The starting design was a nanobody (VHH) modelled against the IIA component of a glucose-subfamily PTS system from Bacillota, with all three CDRs and part of the framework resting on the target. Binding was never assayed here: structures and outcomes alike are computed predictions.

Target sequence, possibly a single domain of the protein: MIKIFKSLKNNQKNTNNVYAVVNGVSFNLEYVDDNVFSKKVMGEGVAIVPTSSEVCAPCAGVLTTLFPTGHAFGITRDDGVEILVHIGLDTVNLKGKGFTILKKKNQKVGAGEKIIKLDLNYLRNENIDYTIMIVFLDTKGKTLKLEKYGKVTAGKSIITVM

Starting nanobody: DVQLVESGGGLVQAGGSLRLSCAASGFTGKDLAMYWGRQAPGKGREWVSGIRPKGDQIAYASSVKGRFTISRDNAKNTLYLQMNNLKPEDTALYYCARFEMVFTIGLITYWGQGTQVTVSS

This is the structural model for those sequences.
């Protein structure tokens, strides 16, 4: 029955593709107003200004990182690739306000599964920069192909092929 | 308590070299990146160079690329910046920073107090 579990997992999404985590407009990480991300020390990535409130998993994997504050989460793929999704700038300082956690740490998820819900009205009213950064912390030596920037749809638009 | 302590600054002639160190202590979170920034008098902070824990990703500001080399010694929890061919415009207070994952809190940047580098012509 081992092949049955693998088949069910593969029916969700192609595990090599990395998808947008929200509806919005994607752009080059270098333009994010935070040097930790924009200088790509953390790794290559993509930024998205969200137009929707549900942040989803960019790929299949295990939620190896999920903070009680909900401002960031990390997914580790079966191939060991580690992806960080960071929601907004300095948002750890909100101490969870504006974020609702929909999953549990170490839960297995598929691409497009909802992880965090944002209160966009709250974030706007507090003048929070809620740009979302998707960063490849560990590529395991795989080559990244960044897709074209622009309008993206959560769980459907490919942002990176590995 | 977490601590970042920079050292190695000083007065140096243009064309000279300095090696900055940043000793990190008390950190219990997962190290994601360490980096150097600088601030010249009357100017905003400028990012200089950054490095990941494994040393597999390094980046430099264009103004220092080819002259400065960032490195780290994880056994000593120390970040380094080798600065060669120094110019008067490199005069600044140099800051060490650490971006880390603190499991019960989140993703946090910590800063050191800085060490002064003065380059005379």
């Amino acid at each position: 029955m081992i092949k049955i579990f693998k088949s069910l997992k593969n029916n969700q999404k192609n595990t090599n593709n990395v998808y947008a985590v929200v509806n919005g407009v994607s752009f080059n990480l270098e333009y994010v107003d935070d040097n930790v991300f924009s200088k790509k020390v953390m790794g290559e990535g993509v930024a998205i200004v969200p137009t929707s409130s549900e942040v989803c998993a960019p790929c299949a994997g295990v939620l190896t990182t999920l903070f009680p504050t909900g401002h960031a989460f990390g997914i580790t793929r079966d191939d060991g690739v580690e992806i960080l999704v960071h929601i907004g700038l300095d948002t750890v300082n909100l101490k969870g306000k504006g974020f609702t956690i929909l999953k549990k740490k170490n839960q297995k998820v598929g691409a497009g599964e909802k992880i965090i819900k944002l209160d966009l009205n709250y974030l706007r009213n507090e003048n929070i920069d809620y740009t979302i950064m998707i960063v490849f912390l560990d590529t395991k030596g795989k080559t990244l192909k960044l897709e074209k920037y622009g309008k993206v749809t959560a769980g459907k638009s490919i942002i990176t092929v590995m | 308590d977490v601590q970042l302590v920079e050292s190695g600054g000083g007065l140096v002639q243009a064309g000279g070299s300095l090696r900055l160190s940043c000793a990190a202590s008390g950190f219990t979170g997962k190290d994601l990146a360490m980096y150097w920034g600088r601030q010249a008098p009357g100017k905003g902070r400028e990012w200089v160079s950054g490095i990941r824990p494994k040393g597999d990703q390094i980046a430099y500001a264009s103004s220092v690329k080819g002259r400065f080399t960032i490195s780290r010694d994880n056994a000593k929890n120390t970040l380094y910046l080798q600065m060669n061919n120094l110019k008067p415009e490199d005069t600044a207070l140099y800051y060490c920073a650490r971006f880390e994952m603190v499991f019960t809190i989140g993703l946090i940047t910590y800063w050191g107090q800085g060490t002064q580098v003065t380059v005379s012509s």

Residues are numbered sequentially along each chain, not by an antibody scheme. Much of the binder gathered around a hydrophobic patch formed by target V36, V41 and M42. In CDR1, L32 lay against target M42 and Y35 against target V36, while F99 of CDR3 touched both. Framework W47 covered target N35, K39 and V41. In CDR2, R52 leaned on target V41 and M42 and hydrogen-bonded to the backbone of M42 and L137. Binder K54 formed a salt bridge with target D138, and binder Q57 met target V41 and the backbone of K40.

CDR3 also reached a neighboring surface, placing M101 on target T65 and F67, and F103 on target K105. Binder L107 sat among target F67, L84 and H86, with a backbone hydrogen bond to target H71. This was the initial working design, and each variant was compared with the working design of the moment.

The first variant, L32->H, replaced the CDR1 leucine lying against target M42. It was computed to be unfavorable, and the nanobody could no longer be placed reliably. A polar imidazole is probably a poorer partner than leucine for a methionine side chain. L32 was kept.

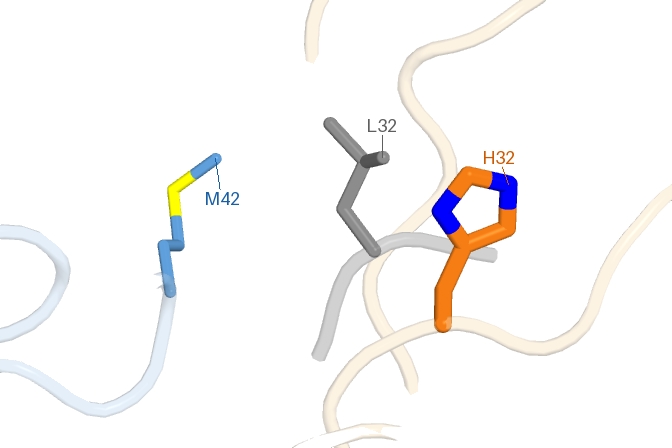
L32->H beside target M42, with the old side chain in gray, the new one in orange and the target in blue. Each close-up shows one of several predicted models, with close polar atoms joined by dashes; a bond that most other predictions lack is treated as absent in the text.

F103->E put a carboxylate in CDR3 where an aromatic ring had rested on target K105. The modelled interface improved, and this became the working design. E103 formed a salt bridge with K105, suggesting that the lysine was better served by an opposite charge. Nearby, binder I105 gained a backbone hydrogen bond to target T69, and binder L107 settled against target H71.

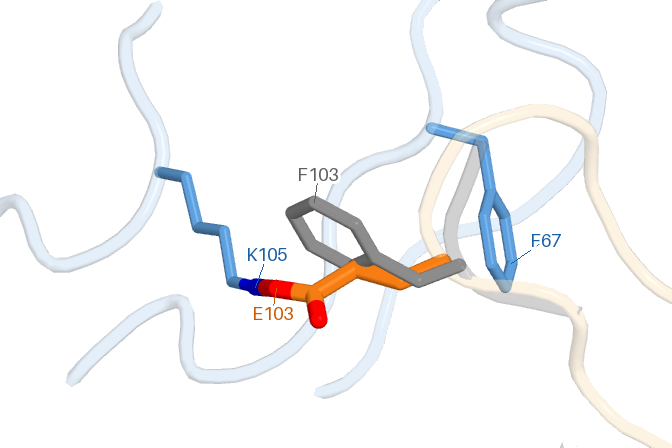
F103->E with target F67 and K105.

I105->Y changed the CDR3 residue whose backbone now bonded to target T69. The substitution was predicted to be strongly deleterious and was dropped. No dependable binding arrangement emerged. A backbone bond does not itself require isoleucine, but the larger phenol may have disturbed the loop that presented it.

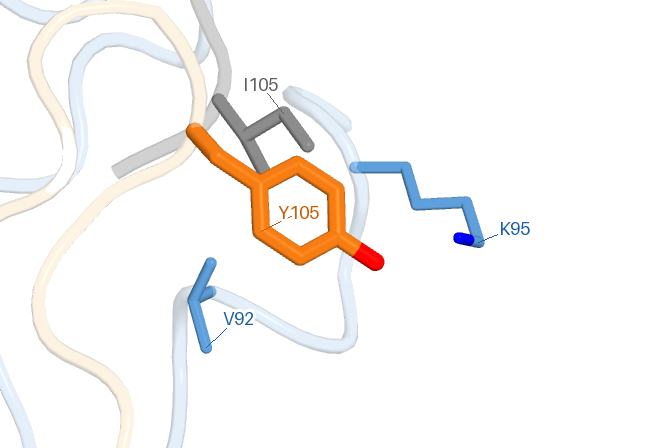
I105->Y with target V92 and K95.

L32->F offered target M42 an aromatic ring in place of the binder's leucine. Predicted binding diminished sharply, so leucine stayed. The geometry of the complex became uncertain. Since phenylalanine is also nonpolar, shape seemed to matter here as well as hydrophobicity.

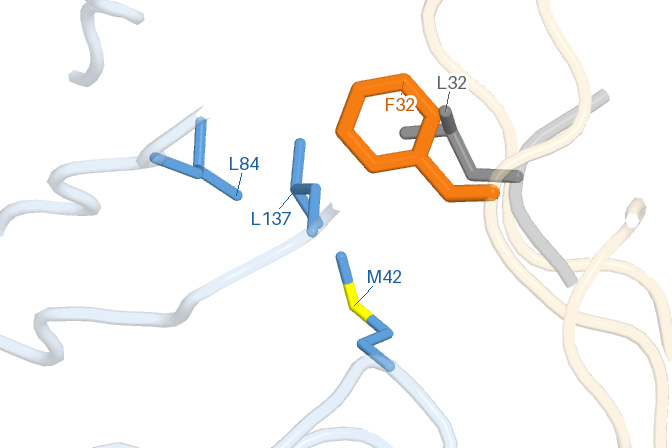
L32->F with target M42, L84 and L137.

G106->A added a methyl group to a CDR3 glycine that only grazed target F67, T69, H71 and V92. This was computed to be highly unfavorable, and glycine was retained. The variant had no well-defined placement. There may have been no room for a side chain, or the loop may have needed backbone angles that glycine adopts most easily.

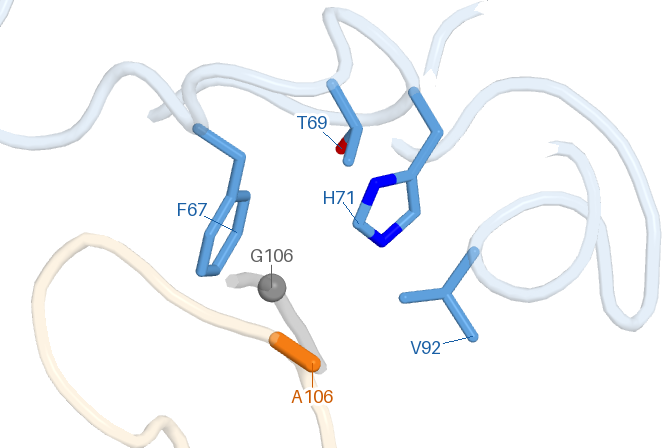
G106->A among target F67, T69, H71 and V92.

L32->V/R52->K shortened the CDR1 contact with target M42 and replaced the CDR2 arginine that touched target V41 and M42 and bonded to the backbone of M42 and L137. The modelled interface deteriorated severely, leaving no trustworthy pose, and neither substitution was kept. Valine has less reach than leucine, and lysine lacks arginine's planar array of hydrogen-bond donors. Either loss could have been responsible.

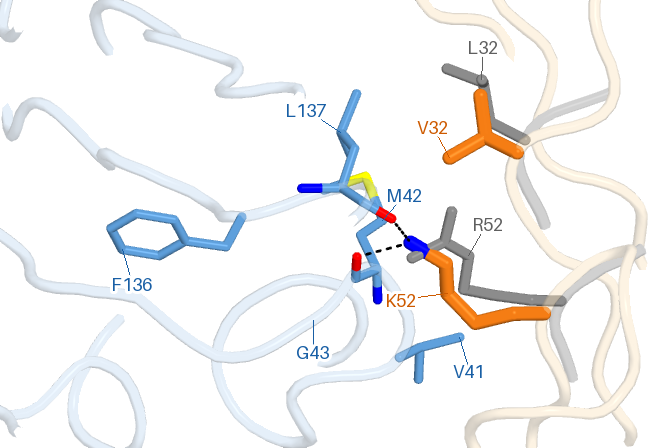
L32->V/R52->K with target V41, M42, G43, F136 and L137.

L107->W enlarged the CDR3 residue nestled among target F67, H71, L84 and H86. It was predicted to diminish binding greatly and was set aside. The nanobody's position became unreliable, plausibly because an indole was too large for a hollow that accommodated leucine.

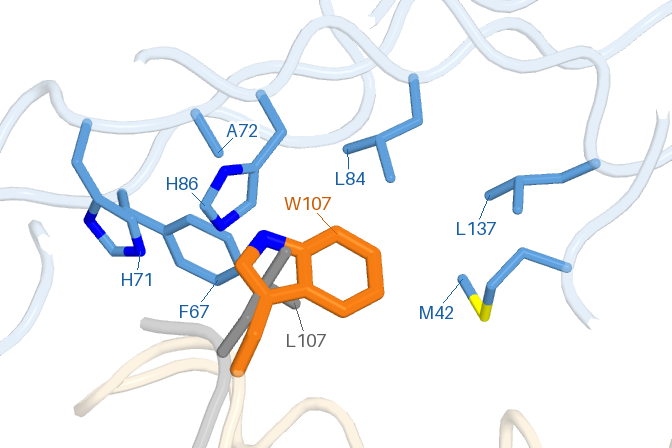
L107->W with surrounding target residues, including F67, H71, L84 and H86.

R52->M/G106->V removed the guanidinium that bonded to the target backbone at M42 and L137, and put a branched side chain where glycine skimmed target F67, T69, H71 and V92. The pair was computed to be very unfavorable and was discarded. No convincing complex formed. The earlier alanine result made valine at position 106 suspect, although lost hydrogen bonds at position 52 could also have contributed.

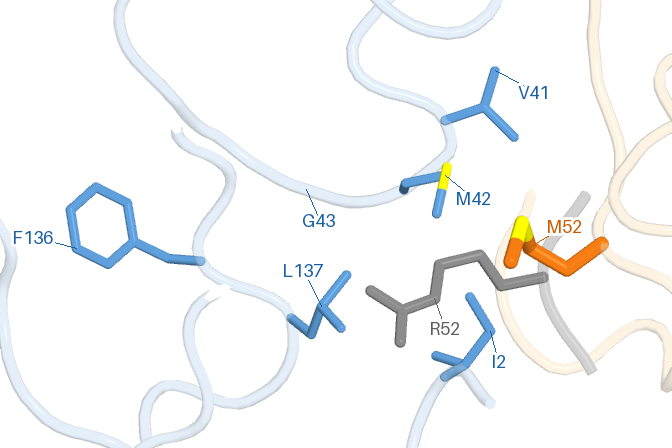
The R52->M substitution with target I2, V41, M42, G43, F136 and L137.

Q57->W placed a large ring at the CDR2 position touching target V41. It was predicted to be neutral, and the working design stayed as it was. W57 lay against target K40 and V41, but binder W47 and R52 lost their packing with V41. R52 also traded its hydrogen bond to the backbone of target L137 for one to V41. The gains and losses may have cancelled.

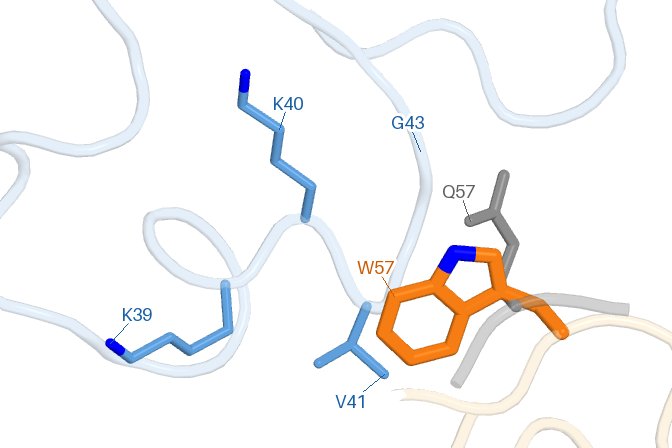
Q57->W with target K39, K40, V41 and G43.

F99->L/L107->F swapped two CDR3 side chains. Binder F99 had touched target V36, F37 and M42, and binder L107 had touched target F67, H71, L84 and H86. The modelled interface deteriorated, and the pair was not carried forward. The resulting pose was uncertain. Crowding by a ring at position 107 would fit the tryptophan result, but the two effects were not separated.

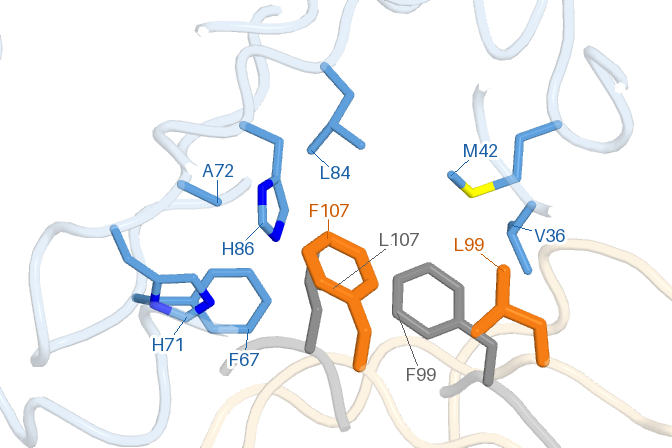
F99->L/L107->F with target residues including V36, M42, F67, H71, L84 and H86.

K30->R altered a CDR1 lysine that had no consistent contact with the target. It was predicted to be beneficial and joined the working design. R30 formed a salt bridge with target E82. As the charge was unchanged, the benefit probably came from arginine's longer reach and its ability to pair with a carboxylate.

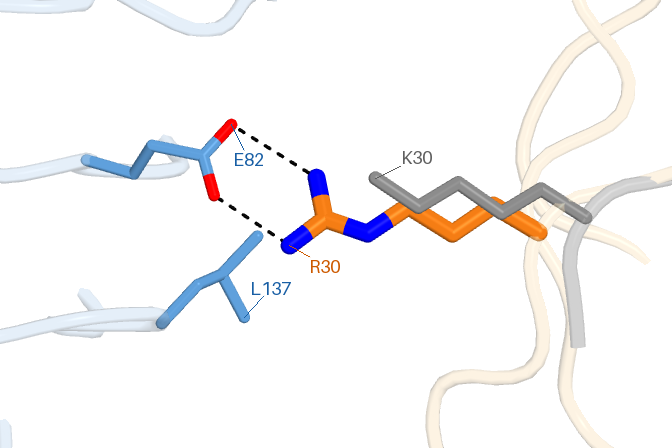
K30->R with target E82 and L137.

R52->W replaced the CDR2 arginine, whose only steady contact in the updated working design was target V41. Predicted binding fell steeply, and arginine remained. The variant could not be positioned with confidence. Along with the lysine and methionine variants, this suggested that a slender side chain ending in a guanidinium suited the nearby target backbone, though only tryptophan was tested alone.

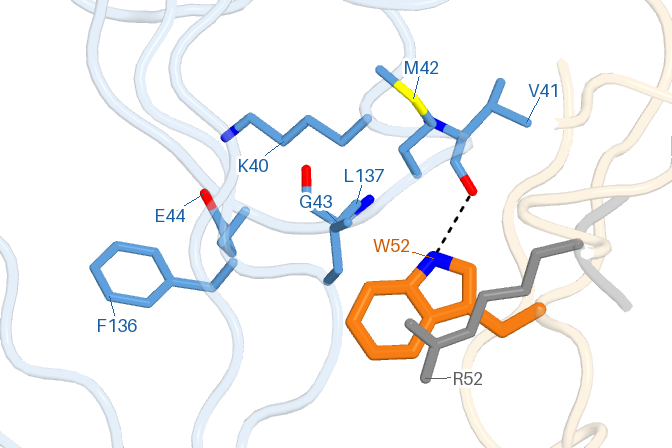
R52->W with the target loop from K40 to E44, plus F136 and L137.

L32->F was tried on the background containing R30, where the leucine still lay against target M42. It was computed to be strongly unfavorable and was rejected. This time F32 reached target M42, L84 and L137, and binder R52 gained contact with M42. These added contacts did not explain the outcome, although fitting the ring may have imposed strain.

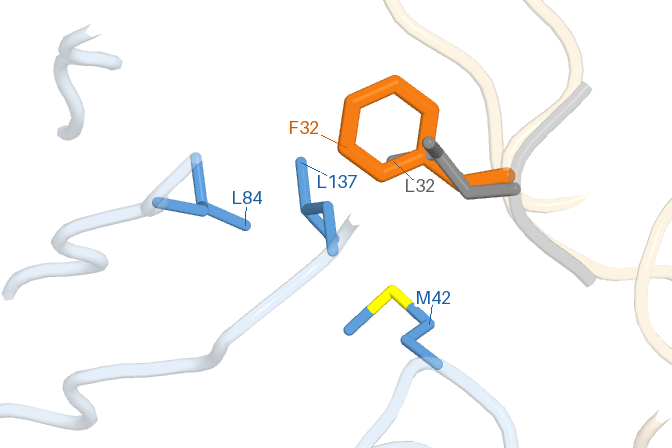
L32->F on the R30 background, with target M42, L84 and L137.

I108->P changed a CDR3 isoleucine that rested on target V92. The substitution was predicted to be deleterious, so isoleucine was retained. Proline only brushed V92, while binder F99 gained contact with target F37. The weaker hydrophobic contact, or a constrained backbone next to binder L107, probably outweighed that gain.

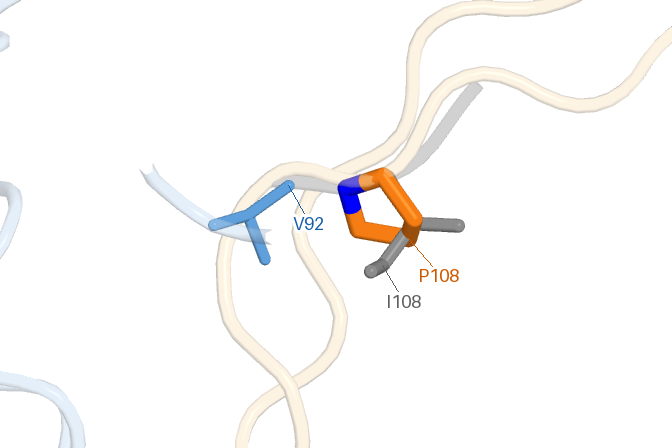
I108->P beside target V92.

Q57->R replaced the CDR2 glutamine that touched target V41 and hydrogen-bonded to the backbone of target K40. It was predicted to boost binding greatly and was adopted. R57 kept both interactions and extended to target G43. Elsewhere, binder F99 gained target F37 and binder I108 lost target V92. Unlike tryptophan, arginine could apparently follow the target loop while still donating a hydrogen bond to it, though the contact changes were modest for so large an effect.

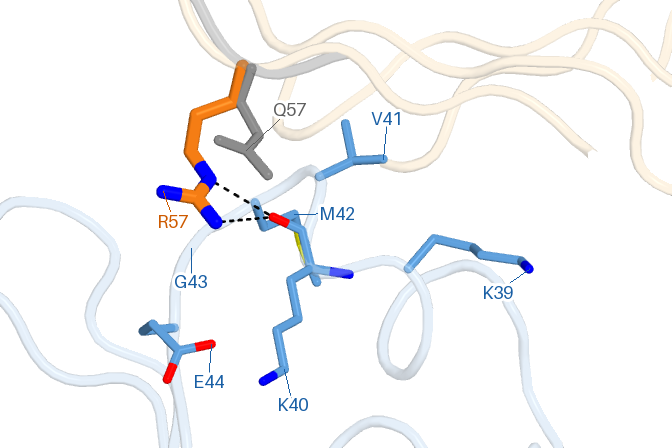
Q57->R with target K39, K40, V41, M42, G43 and E44.

V102->G removed a CDR3 side chain in marginal contact with target F67. The modelled interface was about as good as before, and valine stayed. Glycine remained at the edge of F67, while binder E103 lost its salt bridge to target K105 and binder L107 lost its packing with target H71. The contacts did not show why these losses cost so little, which cautioned against crediting the earlier E103 gain to its salt bridge alone.

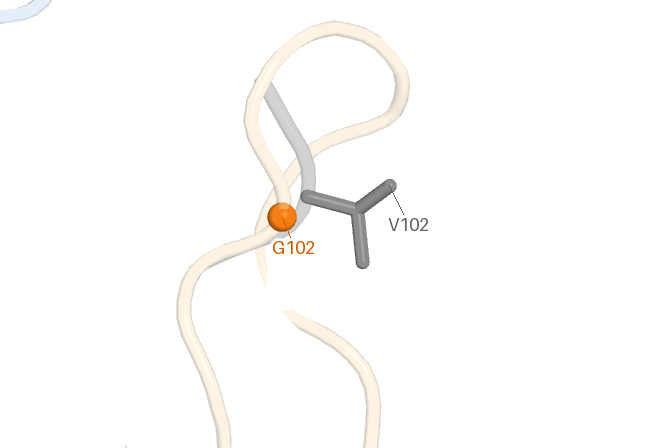
V102->G, with no target residue near enough to be drawn.

A33->L/F99->V enlarged a CDR1 alanine that scarcely reached target V41 and M42, and shrank the CDR3 residue covering target V36, F37 and M42. The pair was computed to be favorable and entered the working design. L33 now met M42, V99 kept only V36, and binder L107 picked up F37 and M42. Binder Y35 lost target V36, binder M101 lost target T65, and binder I105 lost its bond to target T69. Redistributing bulk around M42 may have given a better fit, but neither substitution could be credited alone.

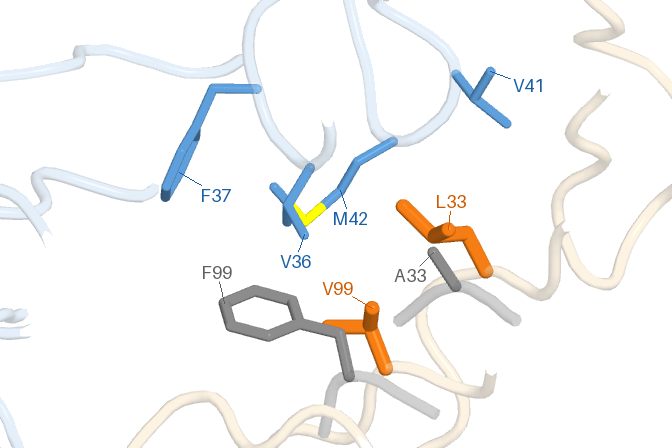
A33->L/F99->V with target V36, F37, V41 and M42.

The best design overall carried K30->R/A33->L/Q57->R/F99->V/F103->E. It was computed to be far more favorable than the start, and its interface was predicted with confidence.

Final nanobody: DVQLVESGGGLVQAGGSLRLSCAASGFTGRDLLMYWGRQAPGKGREWVSGIRPKGDRIAYASSVKGRFTISRDNAKNTLYLQMNNLKPEDTALYYCARVEMVETIGLITYWGQGTQVTVSS

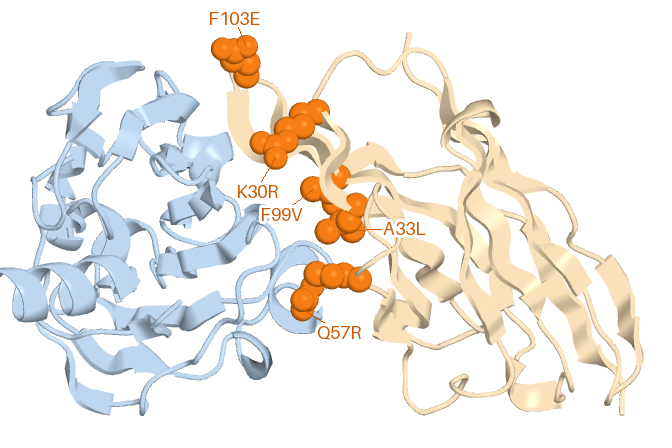
The whole final complex, with the target in pale blue, the binder in pale orange and the side chains that differ from the start as orange spheres.

Against this target, the predictions favored a hydrophobic center built from medium-sized aliphatic side chains. Binder L32, L33 and L107 surrounded target M42, with L107 also reaching target F37, L84 and H86. Binder V99 covered target V36, binder M101 met target F67, and framework W47 supplied a broad ring over target N35, K39 and V41. Around that center, they favored arginines at binder positions 52 and 57 to hydrogen-bond with the target backbone, along with complementary charges: binder R30 for target E82 and binder E103 for target K105.

The predictions disfavored histidine or phenylalanine at binder position 32, tryptophan at 52 or 107, tyrosine at 105 and proline at 108. They also favored leaving glycine at 106, where even an added methyl group was computed to be costly.